# Mutating a minibinder against pyridoxamine 5'-phosphate oxidase

The surface covered by this binder, on pyridoxamine 5'-phosphate oxidase from an unclassified Amycolatopsis, spanned strands, helices and loops, with a hydrophobic patch bordered by charged side chains. The 94-residue minibinder met it mainly through its second and third helices. All structures and verdicts on binding here came from prediction, not measurement.

Target sequence: MKYSDIVRLVETDPVVRTLLEMPIALRLGYTGLDGSPRVIPVVYLWDGAAFIFASPASAYKVKSIAARPEAAFSLDVGPGPTAAEARVKISSSLGLPVVDYAPIAVTGRGTTSIEICSGIPQIHLEMARRMIGDDRKLKDWADGHVERDNDWAIISLTPTHISVCDFVSRFPPTAELGP

Starting binder: MDESNKEVRYSLPVSFLKLLAEVANIPGLELMISVAFSEILDDFESGLVKKREFTYLKRELRFLIEEAKNPEHKRKLEELLEEVEEWDKKIFGS

Backbone model:
């Protein structure tokens, strides 16, 4: 599977596009400095080429991926109202009946790169605006993040493998668009 | 740094997320706070504990205490804030 095929999938697939619109975290899998597997949620954006997220420059995840840039990721809506909303959007975009119980997810792997900047990155504020719909809380979040650190890392996760789990319109899960 | 602090990290998460959902009722708040606190706990477990992270934790807890409408939830949040303040003093001498 070529990188251009992955980008095309992320840019055009109704399931993937819908997941990118949902207020969900990307689950980042990485290898810790001690060799241990680590998984944490991150607030993210897709920039047309990579999944972008930010952390304080001194964060353990930043030190770890600097040493071992390979990482994994997943996007999942779980059960409940967010999943119901996603199913409706997917079904509508495809002209299909709504299915009450249909798992959807995106999983993959890729390589990270890091850019250090001073102060909280504007792209991190943009990520937060997508997630927080209350202006007062968004301001509180932004002010609180100034308290976390003076230097920040902008992290780009470039996918090398991606799979779509789509029980709304696509089954089985191995119907991924290839390596 | 005292490695026994790991128990504090494990006692925070479960009941705290339930309180967030009930206290704030603000779109995305539960997720955003969970993400930030998860990152800080990951740092703490790995020995990367910073004063500024405790400043942030206390700031967010005070905000949630003010927003809490259920007295039981407010009390639990106040207990958690006291724990964070105790660890702050223990680690940084404040």
């Amino acid at each position: 599977m070529k990188y251009s095929d992955i980008v095309r999938l992320v840019e055009t697939d109704p399931v993937v596009r819908t997941l990118l619109e949902m207020p969900i975290a990307l689950r980042l899998g990485y290898t810790g400095l001690d060799g241990s597997p680590r998984v944490i949620p991150v607030v993210y954006l897709w920039d047309g080429a990579a999944f972008i997220f930010a952390s304080p420059a001194s964060a353990y995840k930043v030190k770890s991926i600097a040493a071992r840039p390979e990482a994994a990721f997943s996007l999942d809506v779980g059960p409940g109202p967010t999943a119901a909303e996603a199913r409706v959007k997917i079904s509508s975009s495809l002209g299909l009946p709504v299915v009450d119980y249909a798992p959807i997810a995106v999983t993959g792997r890729g390589t990270t790169s890091i850019e250090i900047c001073s102060g909280i990155p504007q792209i991190h504020l943009e990520m937060a605006r997508r997630m927080i719909g209350d202006d007062r809380k968004l301001k509180d979040w932004a002010d609180g993040h100034v308290e976390r650190d003076n230097d920040w890392a902008i992290i780009s996760l470039t996918p090398t493998h991606i799979s779509v789990c789509d029980f709304v319109s696509r089954f089985p899960p191995t119907a991924e668009l290839g390596p | 740094m005292d490695e026994s602090n790991k128990e504090v990290r494990y006692s925070l998460p479960v009941s705290f997320l339930k309180l967030l959902a009930e206290v704030a009722n603000i779109p995305g708040l539960e997720l955003m706070i969970s993400v930030a606190f998860s990152e800080i706990l990951d740092d703490f477990e790995s020995g990367l504990v910073k004063k500024r992270e405790f400043t942030y934790l206390k700031r967010e807890l005070r905000f949630l205490i003010e927003e809490a409408k259920n007295p039981e939830h407010k009390r639990k949040l106040e207990e958690l804030l006291e724990e964070v303040e105790e660890w702050d003093k223990k680690i940084f001498g404040s």

Each round mutated the template, meaning the best binder design up to that point.

## 1. Glu39Phe/Arg52Phe/Glu67Asp

Glu39 in helix 2 hydrogen-bonded to target Ser55 and formed salt bridges with Lys61 and Arg148. In helix 3, Arg52 contacted target Val146, Glu147 and Arg148, while Glu67 paired with target Arg136. The calculation strongly disfavored the variant and gave no reliable pose. Phenylalanine probably made a poor substitute for an acid between positive charges.

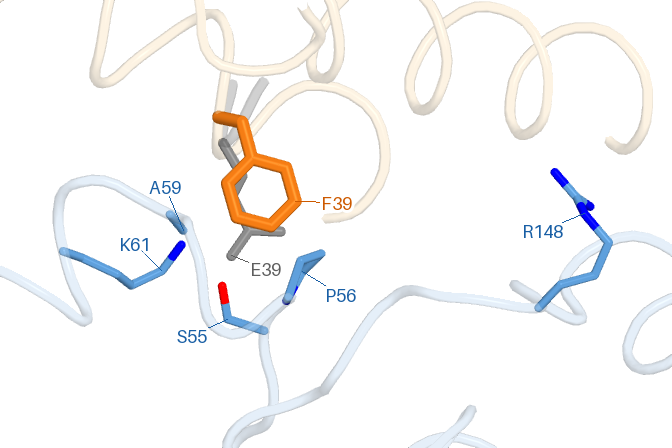
Glu39Phe, with the old side chain gray, the new one orange, and target residues including Ser55, Lys61 and Arg148 blue. Here and below, any dashes link polar atoms that lie close in one sampled model; the description keeps to bonds found in a majority of the models.

## 2. Glu53Asn/Phe54Met/Phe63Lys

Of these helix 3 residues, only Phe63 steadily touched the target, at Lys137 and Asp140. Computed binding went up sharply, and this variant became the template.

None of the new side chains made a steady contact, but the binder shifted, and its Lys50 and Arg52 gained salt bridges to target Glu147. Removing an aromatic ring from a charged surface may have helped, though no mutation was tested alone.

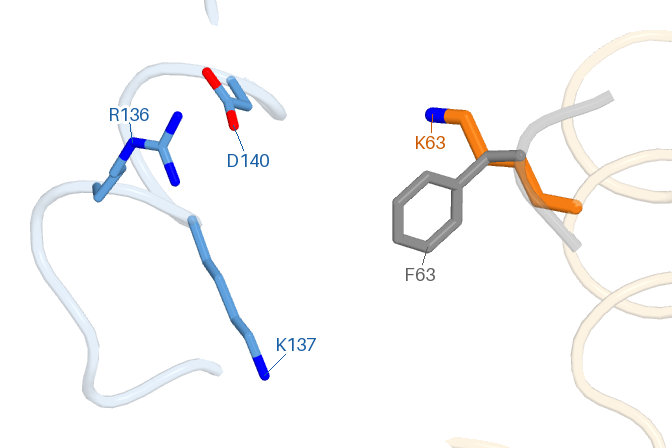
Phe63Lys beside target Arg136, Lys137 and Asp140.

## 3. Asn5Ser/Lys50Ser/Arg52Glu

Loop residue Asn5 hydrogen-bonded to target Asn150, and Lys50 in strand 2 to target Ser58. Both Lys50 and Arg52 paired with target Glu147. The result was far inferior by the score. Those bonds disappeared and the pose moved, suggesting that this acidic spot suited positive partners.

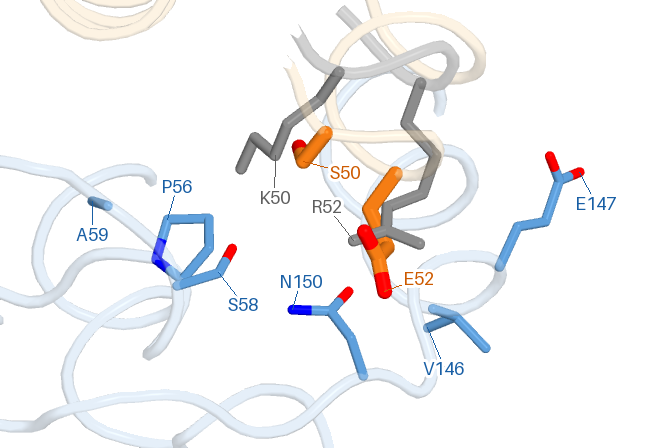
Arg52Glu and Lys50Ser near target Ser58, Glu147 and Asn150.

## 4. Leu31Met/Ser38Asp/Leu48Pro

In helix 2, Leu31 rested on target Ile24 and Met131, and Ser38 on target Pro41. Leu48 in strand 2 lay against target Tyr60. These mutations were predicted to be very harmful, leaving no trustworthy complex. Proline may have distorted the strand, or aspartate may have brought charge too near a nonpolar surface.

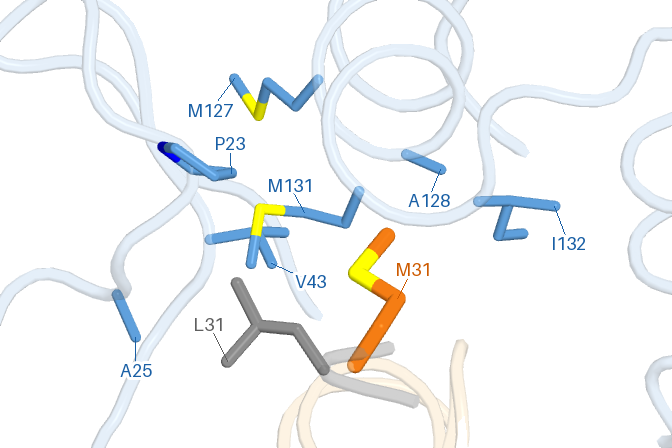
Leu31Met among target Ala25, Val43 and Met131.

## 5. Asp42Trp/Asp43Ser/Ser46Phe

Further along helix 2, Asp42 hydrogen-bonded to target Tyr30 and paired with Arg38. Asp43 bonded to the backbone of target Tyr60, and Ser46 to target Arg38. Computed binding fell steeply, and the binder could not be placed with confidence. Bulky rings plausibly crowded this polar network while removing its bonding partners.

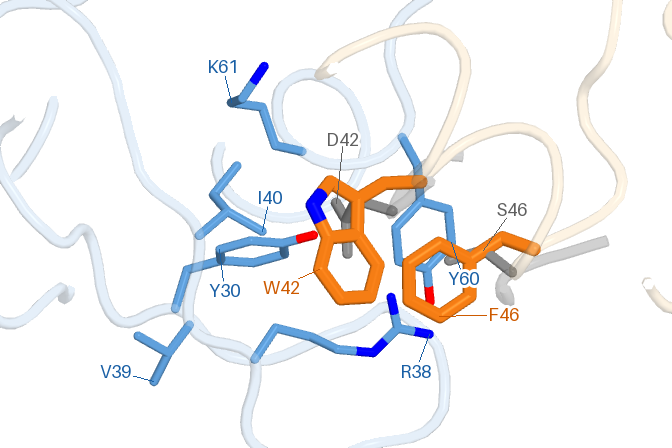
Asp42Trp and Ser46Phe, overlaid on the template's pose, near target Tyr30, Arg38 and Tyr60.

## 6. Glu39Ile/Ser46Ile/Arg59Ile

Glu39 paired with target Lys61, Ser46 contacted target Arg38 and Tyr60, and Arg59 in helix 3 bonded to the backbone of target Gly144. The change was computed to be highly unfavorable. No dependable pose emerged, perhaps because isoleucine side chains can form neither hydrogen bonds nor salt bridges.

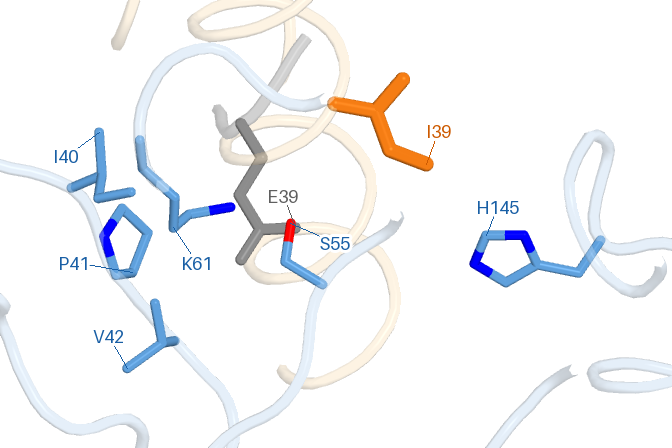
Glu39Ile beside target Pro41, Ser55 and Lys61.

## 7. Val35Trp/Asp42Val/Arg52Ser

Val35 in helix 2 nestled against target Pro41, Val42 and Val43. Asp42 engaged target Tyr30 and Arg38, and Arg52 paired with target Glu147. This set was heavily disfavored by the calculation, and its placement was uncertain. Tryptophan was probably too large for the valine's site, and the other mutations removed paired charges.

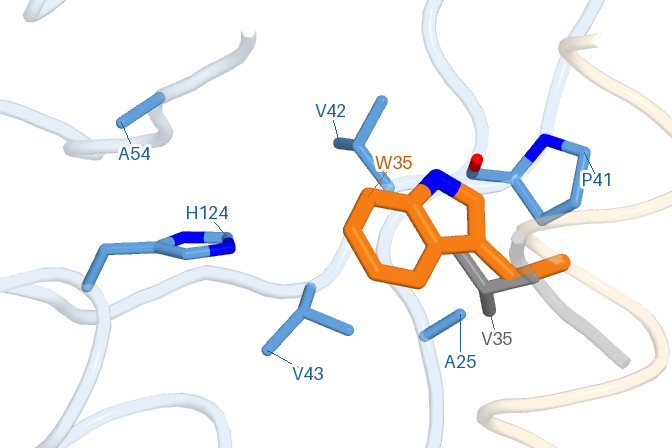
Val35Trp against target Pro41, Val42 and Val43.

## 8. Glu39Asp/Lys50Leu/Thr55Ser

Glu39 reached target Lys61, Lys50 bonded to target Ser58 and Glu147, and Thr55 in helix 3 touched target Val146. By the score, the variant was much inferior.

Asp39 formed salt bridges with target Lys61 and Arg148, but the binder moved, and both its positions 50 and 52 lost their pairing with target Glu147. The shorter acid may have required a pose that suited the other contacts less well.

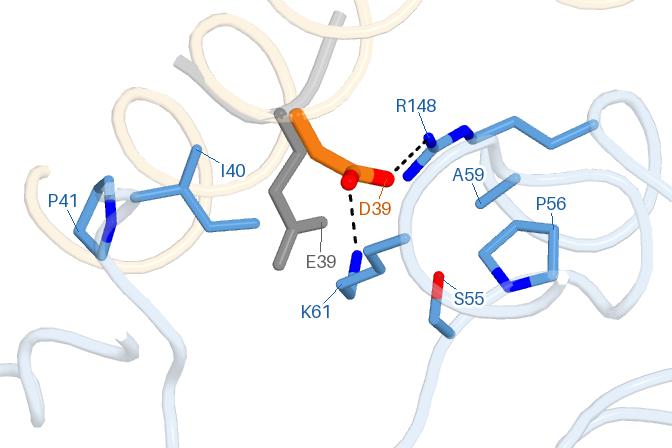
Glu39Asp near target Ser55, Lys61 and Arg148.

## 9. Ser4Lys/Asn5Asp/Leu77Phe

Ser4 in the N-terminal loop and Leu77 in helix 4 had no lasting target contact, while Asn5 hydrogen-bonded to target Asn150. The calculation favored this variant, which became the template with the round 2 mutations retained.

Lys4 paired with target Glu147 as binder Lys50 let go of it. Asp5 only grazed target Asn150, and Phe77 made no steady contact. Binder Glu39 also regained its bonds to target Ser55 and Arg148. These polar contacts plausibly contributed, but no single mutation can take the credit.

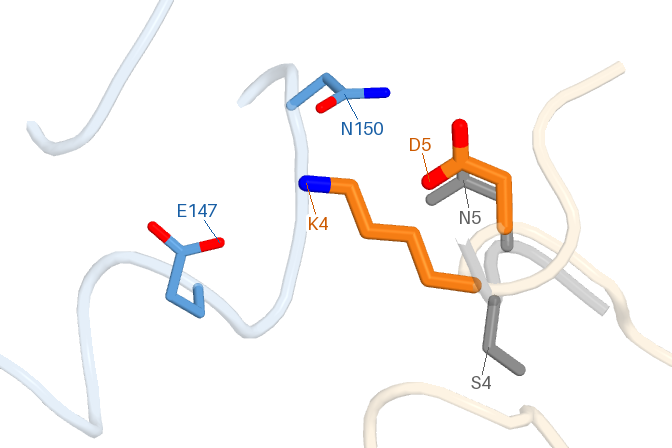
Asn5Asp and Ser4Lys beside target Glu147 and Asn150.

## 10. Asp5Asn/Val35Phe/Asp42Phe

Asp5 brushed target Asn150, Val35 covered target Pro41 through Val43, and Asp42 bonded to target Tyr30 and Arg38. Computed binding dropped greatly, with no credible pose. As in round 7, a ring at binder position 35 accompanied loss of the acid at 42, so either could have been responsible.

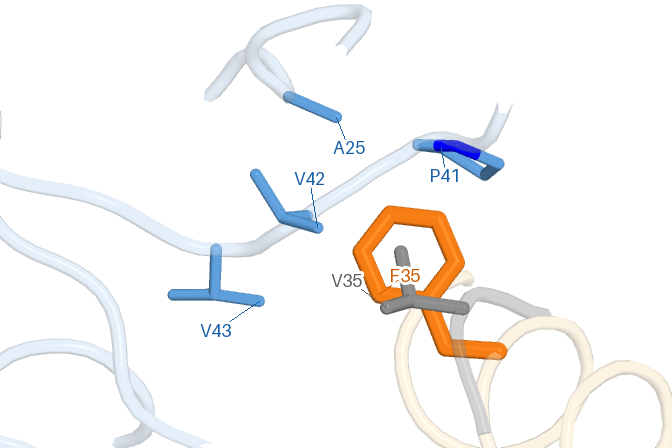
Val35Phe beside target Ala25, Pro41, Val42 and Val43.

## 11. Asp42Glu/Arg52Lys/Asn53Asp

Asp42 held target Tyr30 and Arg38, Arg52 stretched along target Glu147 through Asn150, and Asn53 skimmed target Arg148. The mutations were predicted to be harmful.

Glu42 preserved the aspartate's contacts, and Asp53 gained a salt bridge to target Arg148. However, neither Lys52 nor Lys4 paired with target Glu147. Even with the same charge, lysine probably could not reproduce the reach and hydrogen bonding of arginine.

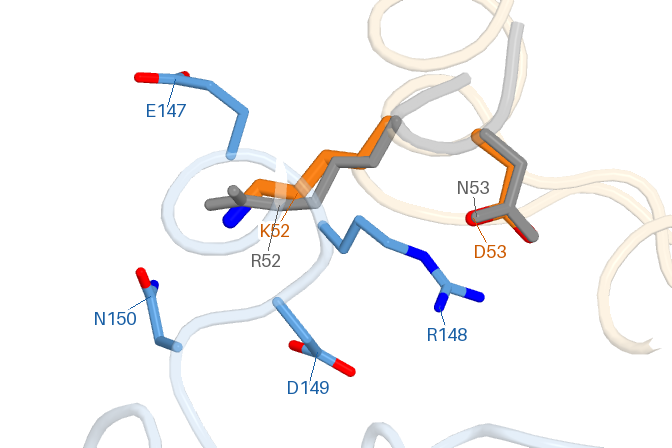
Arg52Lys and Asn53Asp near target Glu147, Arg148 and Asn150.

## 12. Val35Leu/Ser46Gly/Lys63Gly

Val35 sat on target Pro41 through Val43, and Ser46 met target Arg38 and Tyr60. In this template, binder Lys63 paired with target Asp140. The combination was computed to be very unfavorable.

Leu35 touched only target Pro41, again suggesting a poor fit for larger residues. The glycines gave up nearly all contact and may also have loosened their helices.

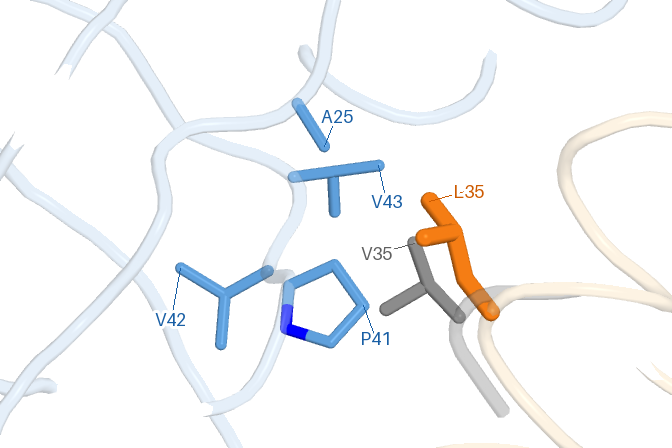
Val35Leu next to target Pro41, Val42 and Val43.

## 13. Met32Val/Ala36Pro/Arg52Tyr

Met32 in helix 2 lay among target Val43, Ala128, Met131, Ile132 and Trp141. Ala36 scarcely reached target His145 and Arg148, while Arg52 paired with target Glu147. Computed binding went down.

The shorter Val32 lost target Val43. Tyr52 hydrogen-bonded to target Ser58 but could not supply a salt bridge. Either loss may have mattered, as may strain from a proline within the helix.

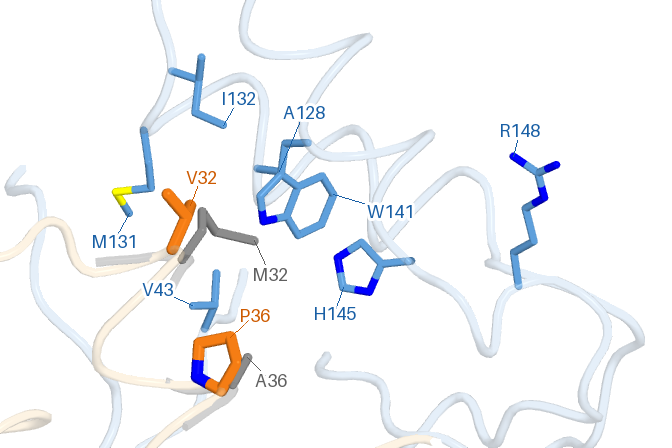
Met32Val and Ala36Pro among target Val43, Met131, Trp141 and His145.

## 14. Glu39Asp/Asp43Glu/Glu45Leu

Along helix 2, Glu39 bonded to target Ser55, Lys61 and Arg148, and Asp43 to the backbone of target Tyr60. Glu45 hardly met target Arg38. The variant was far inferior by the score and lacked a reliable pose. Together with round 8, this hinted that the length of an acid mattered alongside its charge.

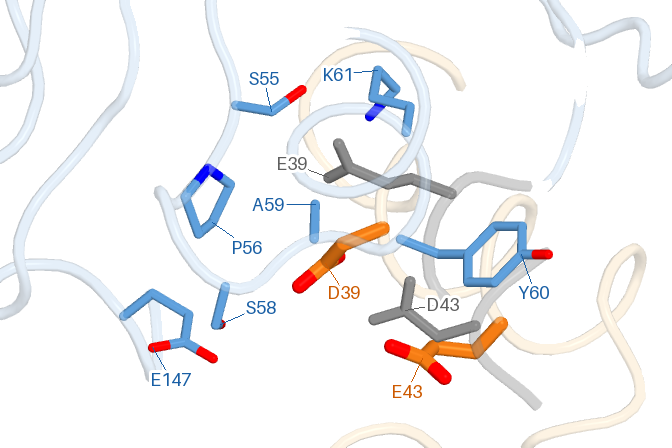
Glu39Asp and Asp43Glu near target Ser55, Tyr60 and Lys61.

## 15. Ala36Asp/Lys50Ser/Arg59Leu

Ala36 lightly touched target His145 and Arg148, Lys50 bonded to target Ser58, and Arg59 paired with target Asp140. The calculation disfavored the set by a wide margin. With no convincing complex to inspect, the cause was unclear, although removing positive charge opposite an acidic target helix was one candidate.

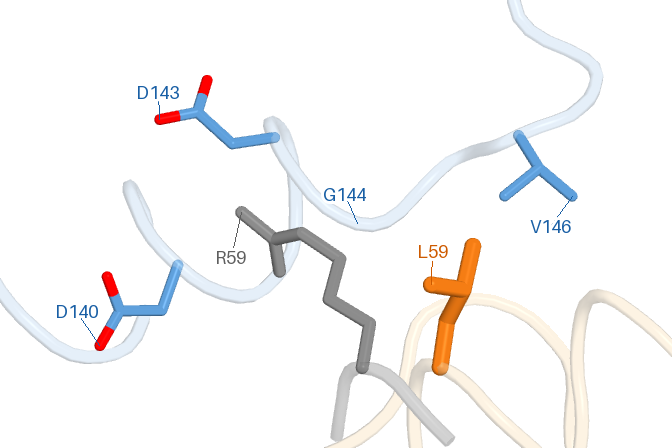
Arg59Leu facing target Asp140, Asp143 and Gly144.

## 16. Met32Val/Ser46Tyr/Arg59His

Met32 occupied the hydrophobic patch, Ser46 contacted target Arg38 and Tyr60, and Arg59 lay along target Asp140, Asp143 and Gly144. These changes were computed to be unfavorable.

Tyr46 added contacts with target Asp34 and Ser36, but His59 lost the salt bridge and Val32 again missed target Val43. The additions apparently did not make up for the losses.

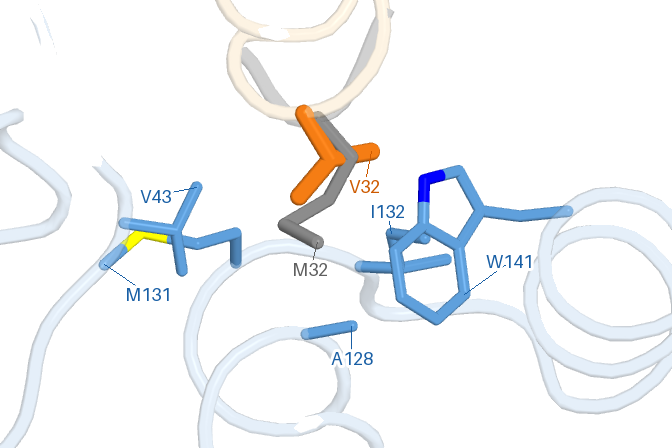
Met32Val among target Val43, Ala128, Met131, Ile132 and Trp141.

## 17. Arg52Tyr/Tyr56Asn/Arg59Asn

On one face of helix 3, Arg52 paired with target Glu147, Tyr56 leaned on target Gly144 and Arg148, and Arg59 paired with target Asp140. Replacing them was predicted to be severely harmful. Both salt bridges vanished, the asparagines made only glancing contact, and the pose shifted. Longer side chains were probably needed to span this gap.

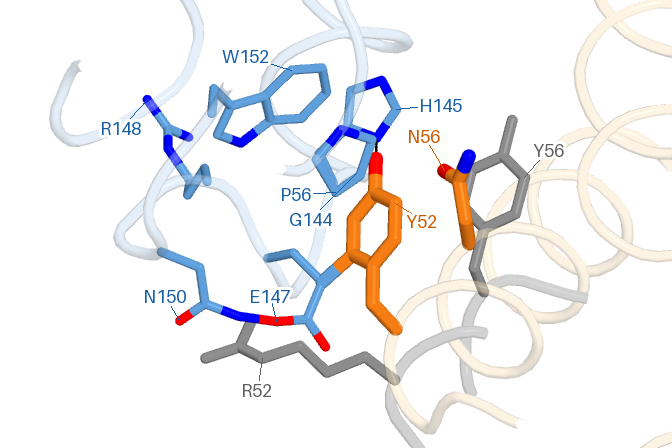
Arg52Tyr and Tyr56Asn near target Pro56, Gly144, Glu147 and Arg148.

## The resulting design and its lessons

The best design was the round 9 template, carrying Ser4Lys/Asn5Asp/Glu53Asn/Phe54Met/Phe63Lys/Leu77Phe. Its computed binding was far above that of the start, with helix 2 unchanged.

Final binder: MDEKDKEVRYSLPVSFLKLLAEVANIPGLELMISVAFSEILDDFESGLVKKRNMTYLKRELRKLIEEAKNPEHKRKFEELLEEVEEWDKKIFGS

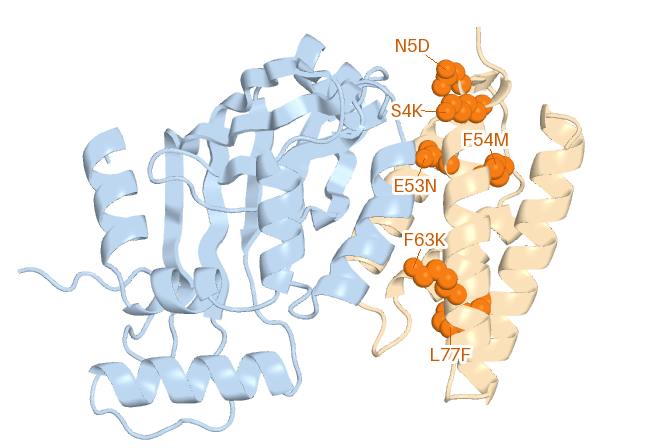
The final complex, with the target pale blue, the binder pale orange and side chains that differ from the start as orange spheres.

Because mutations always came in groups, preferences at single positions remain inferences. At the hydrophobic patch, the predictions favored binder Leu31, a long, flexible Met32 reaching target Val43 and Trp141, and a compact Val35. Beside it, they favored acids facing positive charges: binder Glu39 for target Lys61 and Arg148, and binder Asp42 for target Arg38. The binder's Asp43, Ser46 and Leu48 supported these around target Tyr60, and its Lys50 at target Ser58.

Along the target's acidic helix, the predictions favored long positive side chains, with binder Arg52 and Lys4 at target Glu147, binder Arg59 and Lys63 at target Asp140, and the binder's aromatic Tyr56 between them. They argued against combinations that enlarged binder position 35, shortened 32 or 39, made the interface acids hydrophobic, replaced the arginines at 52 or 59, or put proline or glycine into the helices and strand facing the target.